Researcher: The surface this minibinder covers on HypA, a hydrogenase maturation factor from Bacteroidota, takes in the N-terminal helix and the C-terminal strand.

The target sequence is: MHELSIVMSIIQIAEQQAATANAAIIEEIELDIGTLSGIEMNAFEFAWQQAVKYTQLQYAVKNINRITGKAMCLDCDTEFAIERYDDACPFCGAHLLNIIQGKELRVKSLLVS

The starting binder is: NNRRRIKVSPEAAFAALYKHLVLLLEDEFDEKAKAYLEKEIEEEFQKFMKEHPEVYAKEIPDELFDRLQEELMDRADAIVEEFKRSQ

The predicted pose of the binder on its target:
Amino acid sequence: MHELSIVMSIIQIAEQQAATANAAIIEEIELDIGTLSGIEMNAFEFAWQQAVKYTQLQYAVKNINRITGKAMCLDCDTEFAIERYDDACPFCGAHLLNIIQGKELRVKSLLVS
Amino acid sequence: NNRRRIKVSPEAAFAALYKHLVLLLEDEFDEKAKAYLEKEIEEEFQKFMKEHPEVYAKEIPDELFDRLQEELMDRADAIVEEFKRSQ
Repeated sequence: MHELSIVMSIIQIAEQQAATANAAIIEEIELDIGTLSGIEMNAFEFAWQQAVKYTQLQYAVKNINRITGKAMCLDCDTEFAIERYDDACPFCGAHLLNIIQGKELRVKSLLVS
Repeated sequence: NNRRRIKVSPEAAFAALYKHLVLLLEDEFDEKAKAYLEKEIEEEFQKFMKEHPEVYAKEIPDELFDRLQEELMDRADAIVEEFKRSQ
């Protein structure tokens, strides 16, 4: 559900940025999407495929930088990769974690002409 | 040939981040809760933008962008968690 709304927002941002740059064509769009962003990628990809029709992004190459979740344990100060918010520290078993990356959801750049 | 790569400005990127943080609430909260949370997050976003005038520059270093992004997301998360505790 929110994947379609987010895809539509991304398209609007991309078209607005291209218009500001006086570009006629968007050739590529670069996105940062973290593994902890709340985006289900299968739903996102499906929503993308449908939503870009009849937009300036219809034929654009979509480049997604997947940013792997990373946490720091607040008890032992160890950094580790994490797939879910509720994962325990693999070194000490504590659940007090600080998420230091993986929440990204960003339109980073466009390749235009 | 005018083929070129443009970076989305920090101002546009943070406005988009705010909008997306609000959109992520659609599936978790009823309409009254969403309206409340949207208002609280918007107020915090406006404070954030005032506190960080560097976001109005044409560009900022990626390291600074990442740090500010984390800060805004942490503020939004804190608002949502406080709301959950108050229910």

Modeller: The structures and binding effects here are all computed, so treat them as plausible estimates rather than measurements.

Researcher: What happens with arginine in place of the binder's Leu24?

Modeller: Predicted binding is far weaker. Leucine, in the binder's first helix, nestles against target His2, Ile6 and Gly38, while arginine finds no lasting partner. This patch probably suits a nonpolar side chain better than a long, charged one.

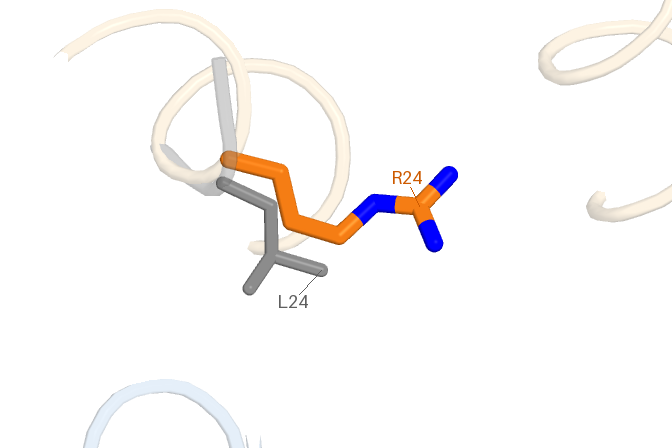
Arginine (orange) in place of Leu24 (gray), with no target residue, otherwise blue, near enough to draw. The close-ups each come from a single predicted structure, whose polar contacts are dashed; the text goes by what most predictions agree on, which may be fewer bonds.

Researcher: And glutamate in place of Arg5, with histidine in place of Asp62?

Modeller: That candidate is predicted to bind far worse. Arg5, on the binder's strand, forms a salt bridge with target Glu28 and a hydrogen bond with Ser109; Asp62, in its third helix, grazes target Arg106 and Lys108. Glutamate might repel Glu28, but the new complex cannot be placed reliably, and neither mutation can be blamed alone.

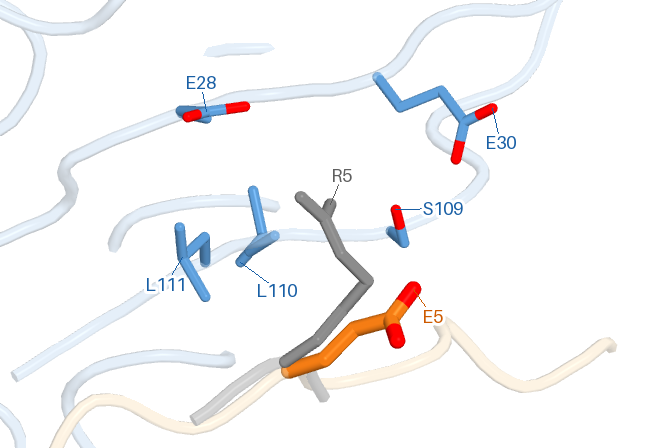
Glutamate in place of Arg5, near target Glu28, Ser109 and Leu111.

Researcher: What about lysine in place of Glu70?

Modeller: It is predicted to strengthen binding and becomes the baseline, the design that further mutations build on. In the third helix, glutamate only brushes target Ile99 and Ile100, whereas lysine rests against Ile100, perhaps through its longer hydrocarbon stem.

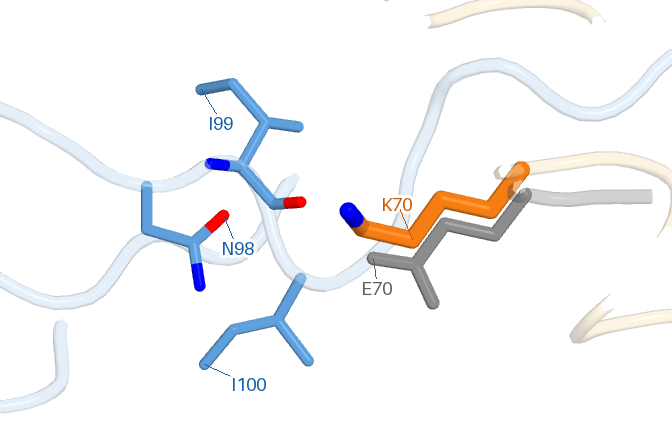
Lysine in place of Glu70, beside target Asn98, Ile99 and Ile100.

Researcher: Tyrosine in place of Asn2, plus glutamine in place of Lys7?

Modeller: The pair ranks about level, so the baseline stays. Either residue at position 2 merely skims the target's C-terminus. Glutamine removes a positive charge from the binder's strand near target Arg106, without evident benefit.

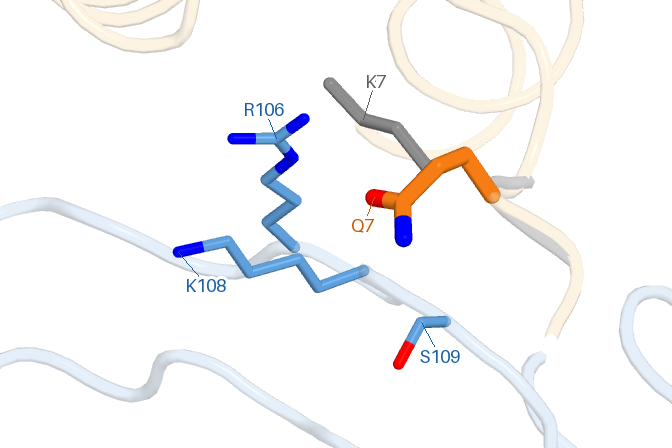
Glutamine in place of Lys7, near target Arg106, Lys108 and Ser109.

Researcher: Phenylalanine in place of Arg3?

Modeller: Predicted binding is essentially unchanged. This loop position loses its salt bridge with target Glu27, still lies against Glu27 and Leu111, and adds contact with Ser113.

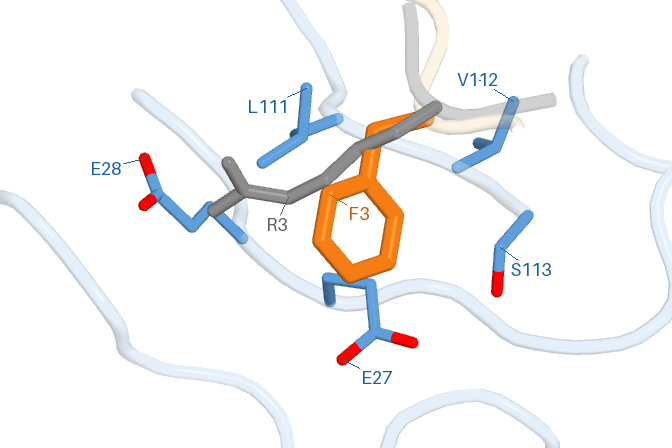
Phenylalanine in place of Arg3, beside target Glu27, Leu111 and Ser113.

Researcher: And proline in place of Arg3?

Modeller: It also ranks alongside the baseline. Proline keeps contact with target Glu27 and Leu111, so the salt bridge seems dispensable. Arg3 stays.

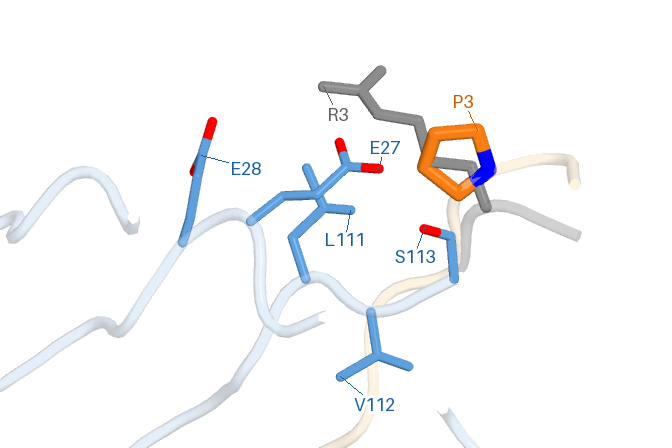
Proline in place of Arg3, beside target Glu27 and Leu111.

Researcher: How does arginine in place of Lys19 fare?

Modeller: It is computed to be neutral and is not kept. Lysine, in the first helix, hardly reaches target Ser9 and Gln12. Arginine hydrogen-bonds to that serine, but other contacts shift too, possibly offsetting any gain.

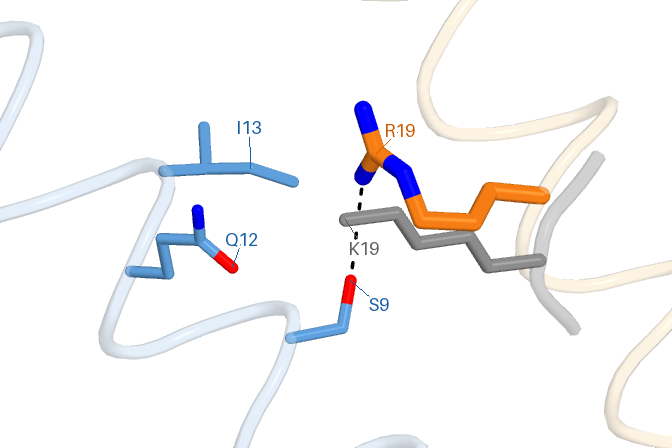
Arginine in place of Lys19, near target Ser9, Gln12 and Ile13.

Researcher: Tryptophan in place of Asp62?

Modeller: This candidate is predicted to bind worse. In the current baseline, aspartate forms salt bridges with target Arg106 and Lys108. Tryptophan leans on both but cannot balance their charge, which may explain the loss.

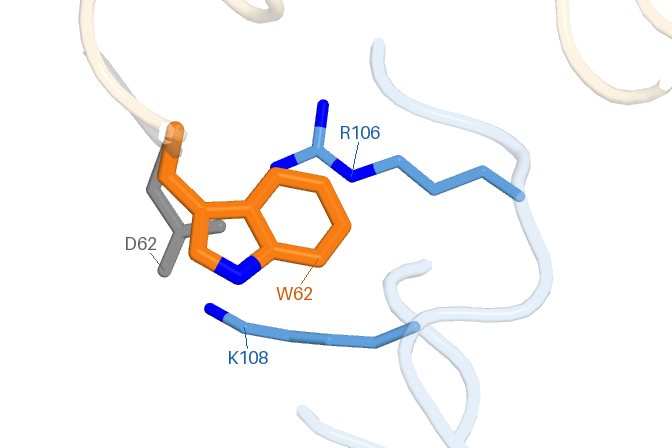
Tryptophan in place of Asp62, beside target Arg106 and Lys108.

Researcher: What does tyrosine in place of Val8 do?

Modeller: It is predicted to weaken binding greatly. Valine, just past the binder's strand, fits among target Gln17, Val107, Lys108 and Ser109, with a backbone hydrogen bond to Lys108. Tyrosine reaches target Ile13 but loses that bond, suggesting that its bulk disturbs the strand pairing.

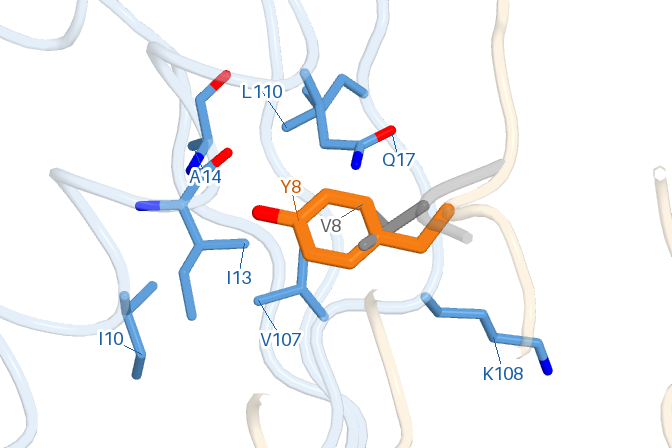
Tyrosine in place of Val8, among target Ile13, Gln17, Val107 and Lys108.

Researcher: And tyrosine in place of Phe45?

Modeller: Predicted binding is stronger, and Tyr45 joins Lys70 in the baseline. Neither side chain at this second-helix position keeps contact with the target, so the contacts do not explain the gain.

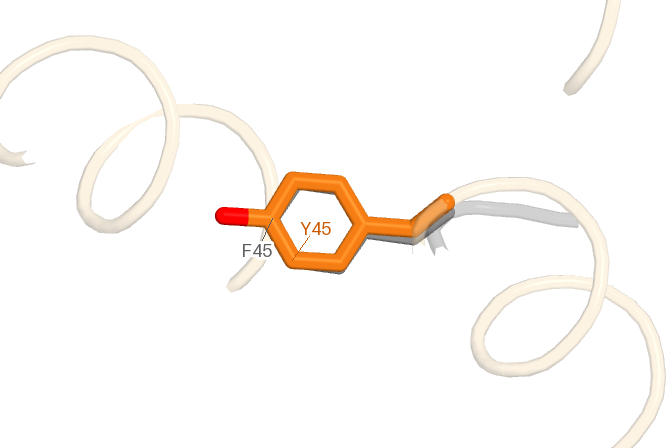
Tyrosine in place of Phe45, with no target residue near enough to draw.

Researcher: Glutamine in place of Met73?

Modeller: It ranks about the same and is set aside. Both residues reach from the third helix to target Lys103, and glutamine adds a hydrogen bond to its backbone. That bond may only repay the cost of shedding water.

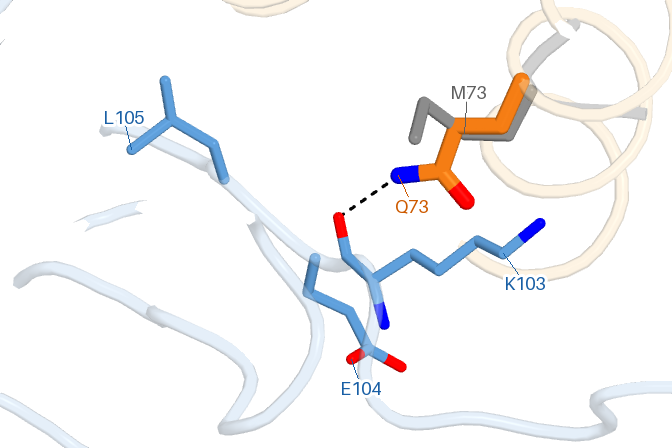
Glutamine in place of Met73, near target Lys103, Glu104 and Leu105.

Researcher: What about alanine in place of Leu23, with isoleucine in place of Met73?

Modeller: Together they are computed to be favorable, and both enter the baseline. In the first helix, alanine gives up most of leucine's contact with target His2, Ser5 and Ile6, while binder Leu24 gains contact with His2. Isoleucine, like methionine, lies against target Lys103. The binder may settle more comfortably, but the credit cannot be divided between the mutations.

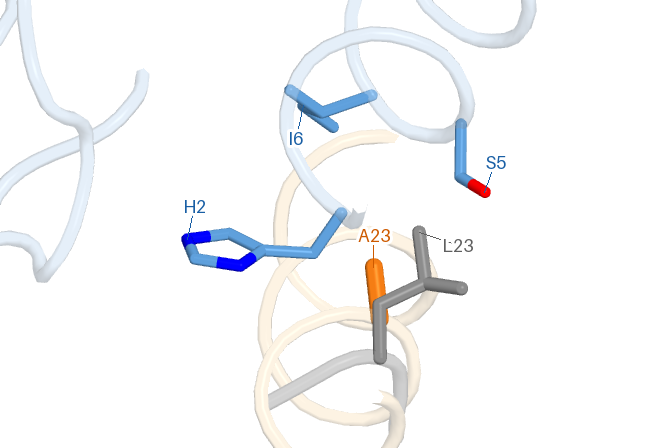
Alanine in place of Leu23, near target His2, Ser5 and Ile6.

Researcher: Tyrosine in place of Ala16, along with glutamate in place of Lys70?

Modeller: That candidate ranks far lower. Alanine, in the first helix, lightly touches target Ile13, Leu105 and Val107; tyrosine presses on these plus target Ser9 and Ile10, possibly crowding them. Glutamate loses lysine's hold on target Ile100 and its hydrogen bond to Asn98. Since that reverses an earlier gain, tyrosine's share is uncertain.

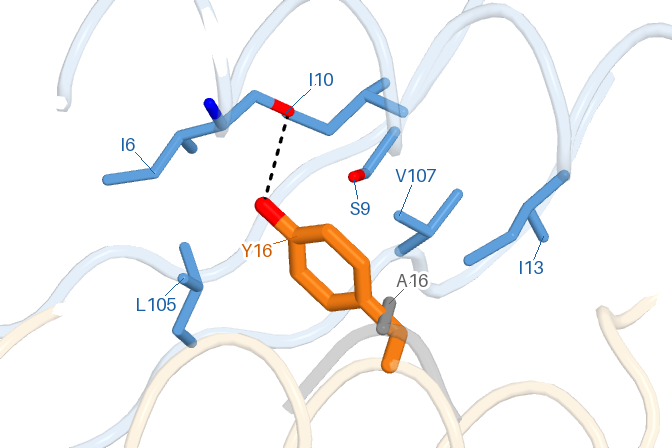
Tyrosine in place of Ala16, among target Ser9, Ile10, Ile13, Leu105 and Val107.

Researcher: Methionine in place of Glu26?

Modeller: Predicted binding hardly moves, so Glu26 remains. This first-helix position keeps contact with target His2 but loses a hydrogen bond to Ser5, which apparently matters little.

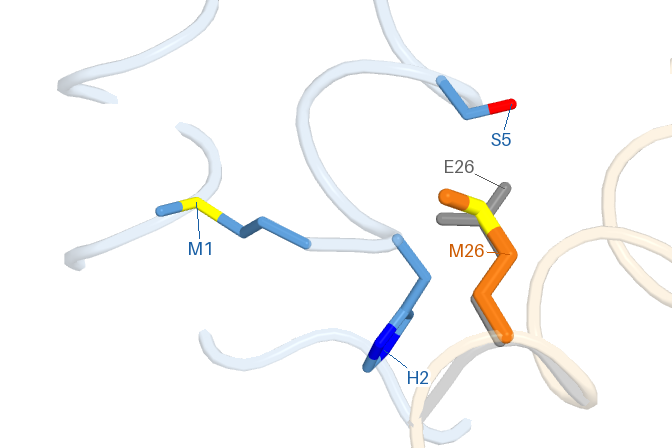
Methionine in place of Glu26, near target Met1, His2 and Ser5.

Researcher: And methionine in place of Gln69?

Modeller: It is predicted to bind about equally well, leaving the baseline as it is. Both third-helix side chains lie against target Glu104, though only glutamine hydrogen-bonds to the backbone of target Leu105.

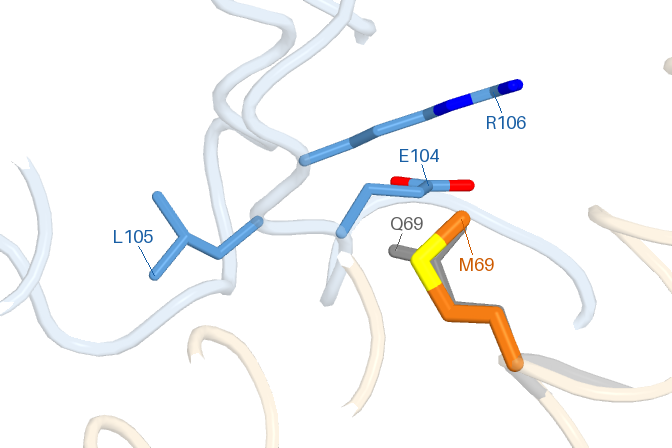
Methionine in place of Gln69, beside target Glu104, Leu105 and Arg106.

Researcher: How about leucine in place of Ala16?

Modeller: The mutation is computed to be neutral and is not carried forward. Leucine fits against target Ile10, Ile13 and Leu105, where alanine makes little contact. This hydrophobic patch seems to accept a larger side chain without rewarding it.

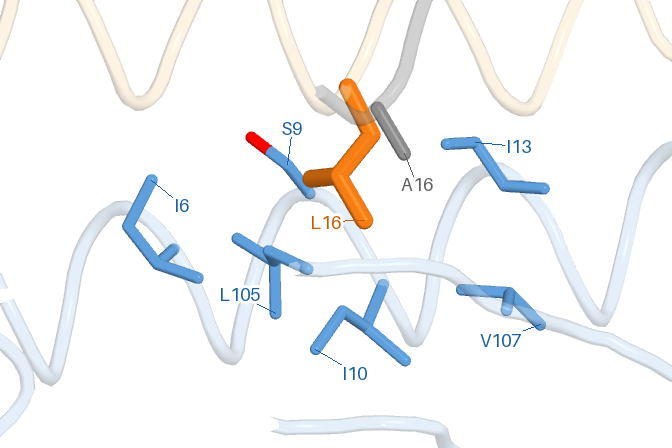
Leucine in place of Ala16, among target Ile10, Ile13 and Leu105.

Researcher: Which candidate ranks highest overall?

Modeller: The one carrying Ala23, Tyr45, Lys70 and Ile73. It is predicted to bind far better than the starting design, with a confidently modelled interface.

Its sequence is: NNRRRIKVSPEAAFAALYKHLVALLEDEFDEKAKAYLEKEIEEEYQKFMKEHPEVYAKEIPDELFDRLQKELIDRADAIVEEFKRSQ

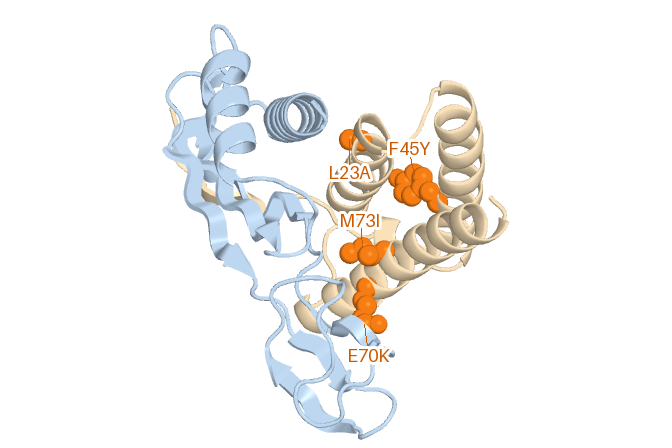
The final complex, with the target pale blue, the binder pale orange and side chains that differ from the start as orange spheres.

Researcher: So what does this target want from a binder?

Modeller: The predictions favor a binder strand paired with the target's C-terminal strand through the backbones of binder Arg4, Ile6 and a compact Val8, with Arg5 meeting target Glu28. Against the target's helix, they favor nonpolar Leu24, with binder His20 also well embedded. In the binder's third helix, they favor acidic Asp62 facing target Arg106, and Lys70 reaching target Asn98 and Ile100. Small Ala23 and hydrophobic Ile73 are favored as a pair, and Tyr45 for reasons that remain unclear.

Binder positions 3, 19, 26 and 69 tolerate the replacements tried, and an extra contact or hydrogen bond does not reliably strengthen predicted binding. The predictions argue against arginine at 24, tyrosine at 8 and tryptophan at 62, and against combining glutamate at 5 with histidine at 62, or tyrosine at 16 with glutamate at 70.